Fitting a helical minibinder to the loops of a clostridial agmatinase

A site built mostly from loops poses an awkward chemical problem. Charged side chains, aromatic rings and exposed backbone lie side by side, and a binder must cover the greasy groups while compensating the polar ones for the water they lose. Here such a site, on agmatinase from Clostridia, was paired with a helical minibinder of 63 residues. All structures and outcomes described were predicted by computation, and none was measured in an experiment.

The target sequence was: MFTGPKVVTLLNFDDTLAKQEELRRFPHDLVDLRDLKGTRMYCAPEVLGEIATRLGKTKRGITLIGSGDFHYVSYLLLAAMTRPFTLILFDNHADLKQDHPHAPLSCASWVARALELPYLQKAIIIGTRGDEMRWVPPRHREKVLFLFFTGKAWLRQVLNNSTGTVYISIDKDVLCREDAVTNWEQGSMTLAELLLALREITQQKEVAAADVCGEAPLHPLDQLRPAGREAIRKNMRANVMILRTLLLAGSYKKAS

The starting binder was: SLEEAYDPIFQDLFAFARRERFSEERVREAFESLFRQALSSYPGKSAAEIRAVLERLFEKHRR

The predicted pose of the binder on its target:
């Protein structure tokens, strides 16, 4: 059941979400971030502090972040959690790469930083390939589970290994190119598979909050081309269906 | 040093850029983020000195 505030927040770093008309019809707050410099992929502490200030101190429901380049915002959102939880991350990338002791927070490293958060009990990362465990600090290796979405056993493992409270982060680069268009390498999960998993998780767990990223930032003229319009349409449909699944699943469980 | 700390970061950035086929504009946006981080981390160095080192690293790894 989604138990967080039923508030949708759209982050506007680069106008990609602002062009999704059907998404904008949902009741939402818009946080304008376009004037901030130094936000692409890496984020300096003072810029991150300004993002946090604009997000405010209120509770959040579902946050649409925009491009995967800004996925490090999930660190701020996780840091605001006030009780033990499991991160469930759908992503084509593990976001654990922290090779450098002085590296800034980045879209490629934010999960490594999040493993230090006091309330993060487990991280379940779905959709990556290869040996990503090597990037996990030894003290955190028992907290981290990597799954690939082959067959049906992976979703059972998600449910069996999660705490009662979960946070869901979705990078749409986990999806196949028929179902989303992002500026990062994409995986092979279908939107239908993702939505089914989200329904199962919301039926069996307390979903305290969620976020969504994975977009294709567009040049202003790209809307004049069929490919640009199609990218907006695919991403808008995916975003709308993800929101509907998260927000509406809880109402069916309470029909007694 | 600044150069030693950032050399592997630029190596990684350009590895990502090649694999993901980033435009130069996109790589330059990431550069700006790294520059702002270095300003925060090295308050005893001028902005010009920091930029010169980071531009050298950019060119080194672009090749």
């Amino acid at each position: 059941m989604f138990t967080g505030p039923k508030v949708v927040t759209l982050l506007n770093f680069d106008d990609t979400l602002a062009k999704q008309e059907e998404l904008r019809r949902f009741p939402h707050d818009l946080v304008d971030l376009r004037d901030l410099k130094g936000t692409r992929m890496y984020c300096a502490p003072e810029v991150l502090g300004e993002i946090a200030t604009r997000l405010g101190k209120t509770k959040r429901g579902i946050t649409l972040i925009g491009s995967g380049d800004f996925h490090y915002v999930s660190y701020l959102l996780l840091a605001a959690m006030t009780r033990p939880f499991t991160l469930i991350l759908f992503d084509n990338h593990a976001d654990l790469k922290q090779d450098h002791p002085h590296a800034p927070l980045s879209c490629a490293s934010w999960v490594a930083r999040a493993l230090e958060l006091p309330y993060l009990q487990k991280a379940i990362i779905i959709g990556t390939r290869g040996d990503e465990m090597r990037w996990v600090p030894p003290r955190h290796r028992e907290k981290v589970l990597f799954l690939f979405f082959t067959g049906k056993a992976w979703l059972r493992q998600v449910l069996n290994n999660s705490t009662g409270t979960v946070y869901i982060s979705i990078d749409k680069d986990v999806l196949c190119r028929e179902d989303a268009v992002t500026n990062w390498e994409q995986g092979s999960m279908t939107l239908a598979e993702l939505l089914l998993a989200l329904r199962e998780i919301t039926q069996q767990k307390e979903v305290a909050a969620a976020d969504v990223c994975g977009e294709a930032p567009l040049h202003p003229l790209d809307q004049l081309r069929p490919a640009g319009r199609e990218a907006i349409r695919k991403n808008m449909r995916a975003n709308v269906m993800i929101l509907r699944t998260l927000l509406l699943a809880g109402s069916y469980k309470k029909a007694s | 040093s600044l150069e030693e700390a950032y050399d592997p970061i630029f190596q990684d950035l350009f590895a990502f850029a090649r694999r993901e086929r980033f435009s130069e504009e996109r790589v330059r946006e990431a550069f700006e983020s790294l520059f702002r981080q270095a300003l925060s981390s090295y308050p005893g160095k001028s902005a010009a000195e920091i930029r010169a080192v980071l531009e050298r690293l950019f060119e080194k790894h672009r090749r």

Each step altered the current lead, meaning the best design up to that point, and was judged against it. The first put tryptophan in place of Ser33, in the binder's second helix, and the variant showed greatly reduced predicted binding. The serine had hydrogen-bonded to the backbone of target Gly38, Thr39, Arg40 and Tyr42 while nestling against Gly38 and Tyr42. With tryptophan, no reliable bound arrangement emerged. A bulky indole probably could neither fit this loop nor replace the bonds of the small hydroxyl. Serine stayed.

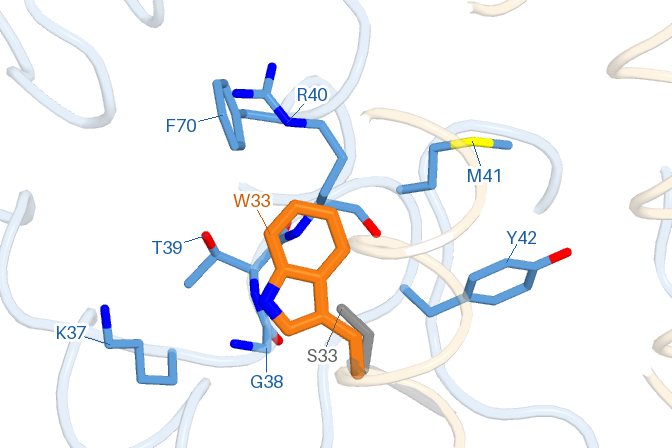
Tryptophan in place of Ser33 is laid onto the earlier design's pose beside target Lys37 through Tyr42, with the old side chain gray, the new one orange and target residues blue. Each close-up shows one of several predicted models, with close polar atoms joined by dashes; some don't hold up in repeat predictions, and the text doesn't count them.

The variant with asparagine in place of Glu20, in the first helix, was predicted to be a much stronger binder than the current lead. The glutamate had rested on target Trp184 and Glu185 and hydrogen-bonded to the Glu185 backbone, bringing like charges close together. Asparagine kept the backbone bond and the Trp184 contact without the charge, so relief of repulsion was a likely reason for the gain. Elsewhere, binder Phe16 now reached target Trp184, and binder Arg26 leaned on target Arg40. This variant became the current lead.

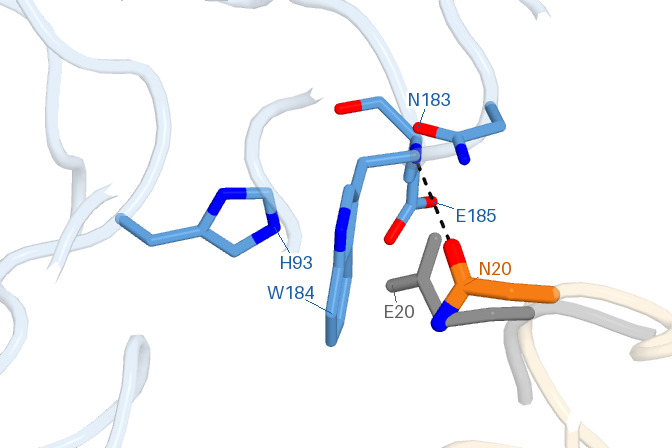
Asparagine in place of Glu20 is shown with target His93, Asn183, Trp184 and Glu185.

The next step combined glutamine in place of Ala5 and methionine in place of Ile9, both in the first helix, with tyrosine in place of Leu34 in the second. Put simply, the modelled variant bound far worse. Ala5 had only grazed target His100, but Ile9 had lain against target Tyr42, His100 and Pro104, and Leu34 also met Tyr42. The variant could not be placed on the target with confidence. Crowding around Tyr42 was plausible, although no single edit could be blamed, and all three were dropped.

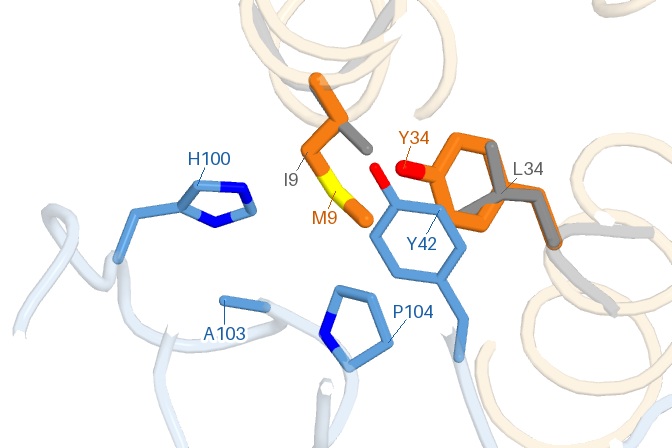
Methionine in place of Ile9 and tyrosine in place of Leu34 are laid onto the earlier design's pose near target Tyr42, His100, Ala103 and Pro104.

With methionine in place of Phe22, in the loop between the binder's helices, predicted binding was worse. The phenyl ring had bridged target Met41 and Trp184, whereas methionine touched only Met41. Binder Phe16 picked up contact with Met41, but binder Arg26 lost its hydrogen bond to the backbone of target Asn183 and came near the like charge of target Arg40. The flexible chain seemed to support this corner less well than the ring had, and the edit was set aside.

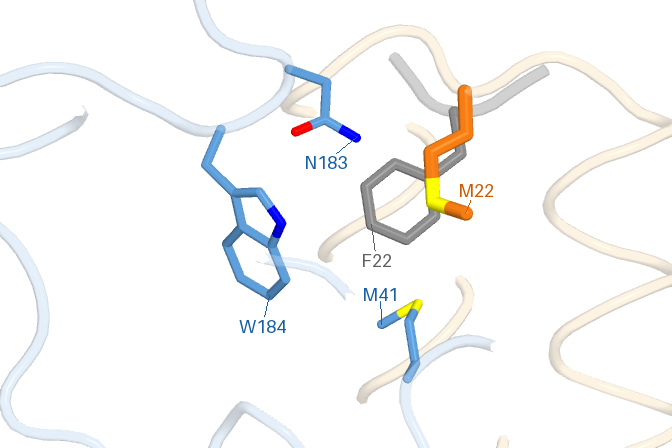
Methionine in place of Phe22 is shown with target Met41, Asn183 and Trp184.

With valine in place of Arg36, in the second helix, computed affinity fell steeply. The arginine had lain against target Lys37, and the valine variant yielded no trustworthy complex. Long side chains can touch through their hydrocarbon stems even when their tips share a charge. Valine lacks that reach and is less suited to a helix, either of which may have mattered, though the old contact hardly explained so large a loss. Arginine was retained.

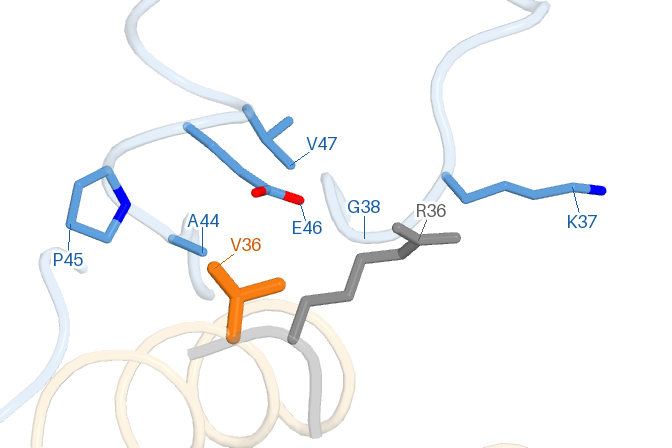
Valine in place of Arg36 is laid onto the earlier design's pose near target Lys37, Gly38 and Ala44 through Val47.

The variant with aspartate in place of Ala15, in the first helix, was predicted to engage the target more strongly than the current lead did. Neither residue made lasting contact with the target, so the interface offered no explanation. The aspartate might have steadied its own helix by pairing with binder Arg18 or Arg19, about a turn away, but that was conjecture. The edit was carried forward alongside Asn20.

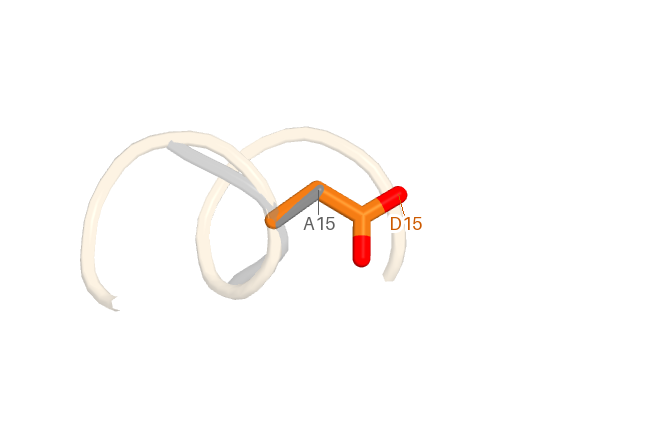
Aspartate in place of Ala15 is shown, with no target residue near enough to be drawn.

The variant with proline in place of Glu29, in the second helix, showed sharply reduced predicted binding. The glutamate had lain along target Arg40 and formed a salt bridge with it. Proline still touched Arg40 but could not pair with its charge, and, lacking an amide hydrogen, may also have distorted the helix. Among other shifts, binder Asp12 exchanged its salt bridge with target Lys97 for a hydrogen bond to target His100, and binder Arg26 slipped off Arg40. The current lead was unchanged.

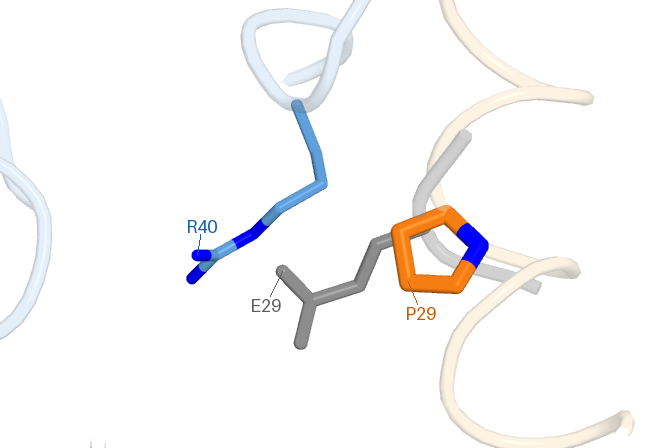
Proline in place of Glu29 is shown with target Arg40.

Leucine in place of Ala30, the next residue along that helix, gave a far weaker predicted binder than the current lead. The alanine's methyl group had sat against target Met41 and Tyr42, and with leucine no convincing docked structure was found. Hydrophobic neighbors can seem to invite a larger hydrophobic residue, but here the helix apparently lay too close to the target loop to admit one. Alanine was kept.

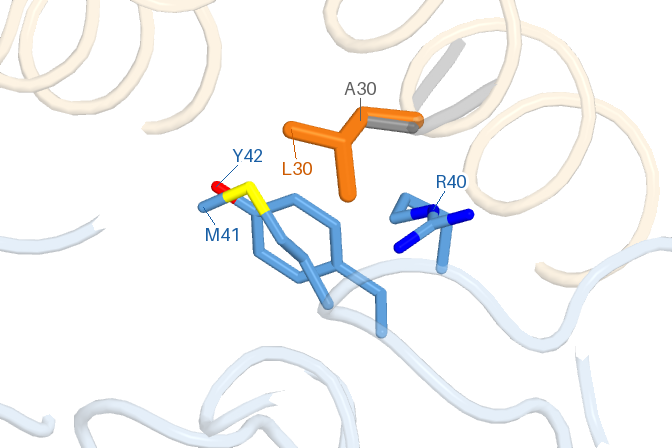
Leucine in place of Ala30 is laid onto the earlier design's pose beside target Arg40, Met41 and Tyr42.

Another step joined glutamine in place of Phe16 in the first helix, methionine in place of Phe22 in the loop, and valine in place of Gln37 in the second helix. The upshot was better predicted binding. Gln16 kept the phenylalanine's contact with target Trp184 but not that with Ala108. Met22 again held target Met41 and let go of Trp184, while Val37 covered target Ala44 and Pro104, as the glutamine had.

Valine may have suited that nonpolar patch better than an amide-bearing chain, but the gain could not be assigned to one edit. Since Met22 alone had been unfavorable in an earlier lead, the other changes presumably outweighed or removed its cost. All three edits entered the current lead.

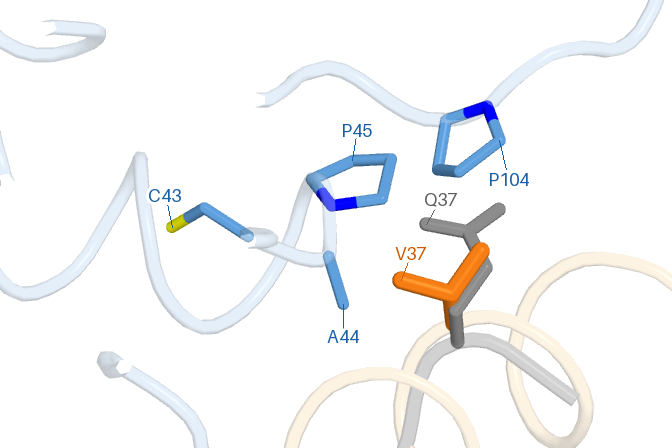
Valine in place of Gln37 is shown with target Cys43, Ala44, Pro45 and Pro104.

With isoleucine in place of the new Gln16, predicted binding was essentially unaffected. Isoleucine preserved the contact with target Trp184 and also reached target Met41. The added hydrophobic contact brought no clear benefit, which suggested that this first-helix position could accept either a polar or an aliphatic chain beside the indole. Glutamine remained.

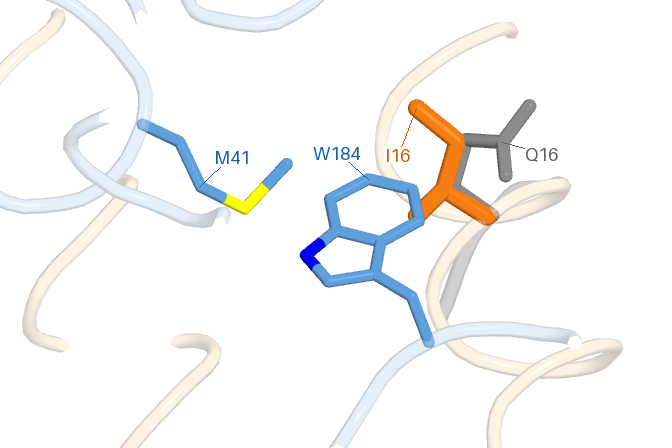
Isoleucine in place of Gln16 is shown with target Met41 and Trp184.

With asparagine in place of Asp12 in the first helix, together with tyrosine in place of Arg36 and leucine in place of Ser40 in the second, expected affinity dropped a long way. Asp12 by then had no stable partner on the target, whereas Asn12 touched target Lys97 and hydrogen-bonded to Asp99. Tyr36 extended the arginine's contact with target Lys37 to Gly38 and Val47. Leu40 rested on target Glu46, to which the serine had made a hydrogen bond.

Meanwhile, binder Ser33 lost its bonds to the backbone of target Gly38 and Tyr42. The new contacts probably failed to repay the lost hydrogen bonds, though each edit's share was unknown. None was kept.

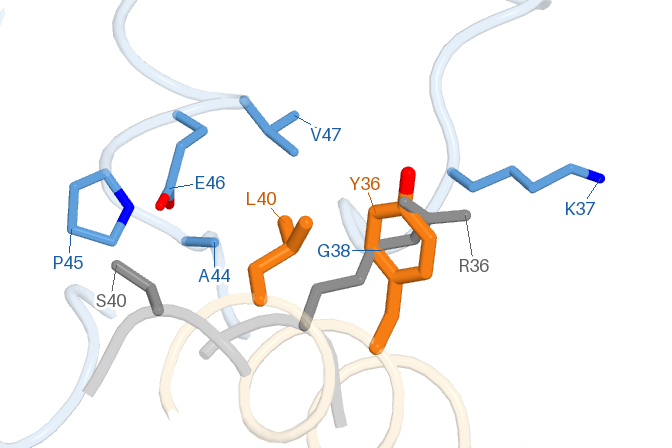
Tyrosine in place of Arg36 and leucine in place of Ser40 are shown with target Lys37, Gly38 and Ala44 through Val47.

The variant with serine in place of Asp12 was predicted to engage the target about as strongly as the current lead did. The aspartate had made no persistent contact, and serine merely brushed target Asp99. In this background the position appeared to lie at the rim of the interface, where charge mattered little. Aspartate stayed.

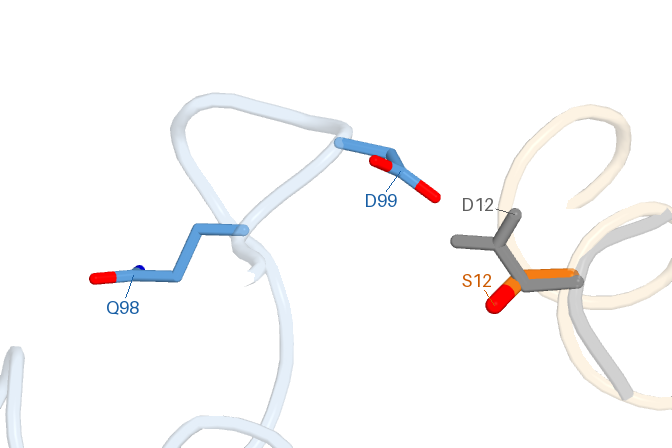
Serine in place of Asp12 is shown with target Gln98 and Asp99.

A variant with tyrosine in place of Asn20 in the first helix, plus lysine in place of Arg26 and valine in place of Ser33 in the second, showed greatly reduced predicted binding. All three original residues had hydrogen-bonded to target backbone: Asn20 at Glu185, Arg26 at Asn183, and Ser33 within the loop from Gly38 to Tyr42. Arg26 had also formed a salt bridge with target Asp69. The variant had no dependable binding geometry. Valine has no hydroxyl, lysine offers fewer hydrogen-bond donors than arginine, and tyrosine is much bulkier than asparagine, so any of them could have contributed. The set was discarded.

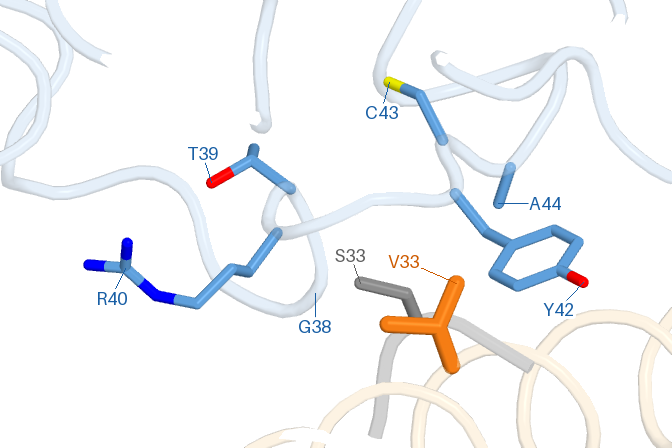
Valine in place of Ser33 is shown with target Gly38, Thr39, Arg40, Tyr42, Cys43 and Ala44.

Glutamate in place of Asn20, which restored the starting residue, made a much weaker predicted binder than the current lead. Like asparagine, it touched target Trp184 and bonded to the Glu185 backbone. It also pressed against target Glu185 and His93 and hydrogen-bonded to the histidine, while binder Leu13 lost contact with target Met41. The amide had now been preferred in two backgrounds, suggesting that a carboxylate was costly beside this acidic residue even when it found another partner. Asparagine was retained.

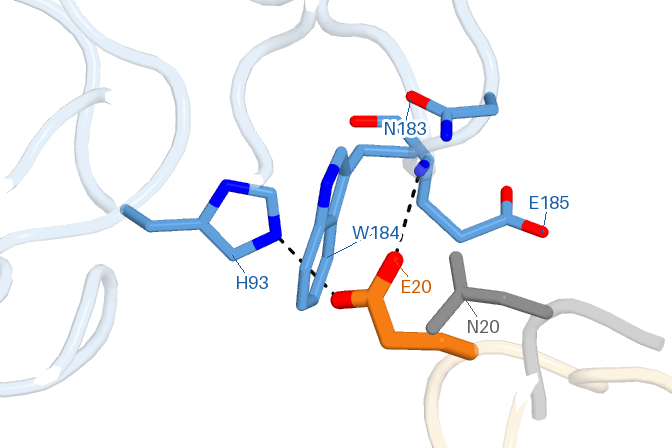
Glutamate in place of Asn20 is shown with target His93, Asn183, Trp184 and Glu185.

As for glycine in place of Ala5, early in the first helix, the modelled variant bound about the same. Alanine had only skimmed target His100, and glycine made no consistent contact. The methyl group apparently contributed little, and the edit was not adopted.

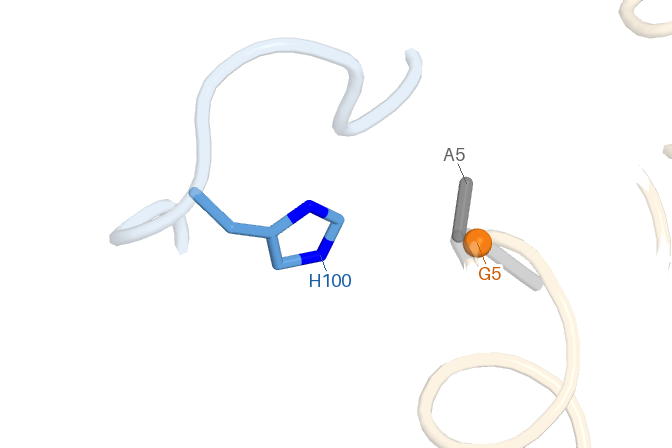
Glycine in place of Ala5 is shown with target His100.

The best design overall was therefore the lead formed at the ninth step, which differed from the start by carrying Asp15, Gln16, Asn20, Met22 and Val37. It was predicted to bind far better than the starting binder, and its interface was modelled with confidence.

Its sequence was: SLEEAYDPIFQDLFDQARRNRMSEERVREAFESLFRVALSSYPGKSAAEIRAVLERLFEKHRR

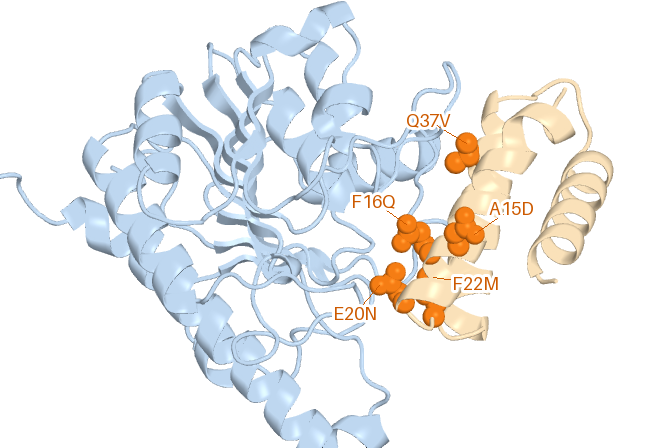
The whole final complex is shown with the target pale blue, the binder pale orange and the side chains that differ from the start as orange spheres.

Taken together, the predictions favored a close fit between the binder's second helix and the target loop from Lys37 to Ala44. That meant small residues at the center, with Ser33 bonding to backbone and Ala30 against target Met41 and Tyr42. Around them, the favored design paired binder Arg26 with target Asp69, binder Glu29 with target Arg40 and binder Ser40 with target Glu46, and laid the long chain of binder Arg36 on target Lys37. Nonpolar cover for target Met41, Tyr42, Ala44 and Pro104 came from binder Ile9, Leu13, Met22, Leu34 and Val37, although Met22 and Val37 were favored only as part of a combined edit.

In the first helix, the predictions favored a neutral amide at position 20, beside target Trp184 and Glu185, and aspartate at position 15 for reasons the contacts left open. They tolerated the single edits tried at binder positions 5, 12 and 16. They weighed against bulk at positions 30 and 33, proline at 29, valine at 36, glutamate at 20, and extra packing gained at the expense of hydrogen bonds to the target's backbone.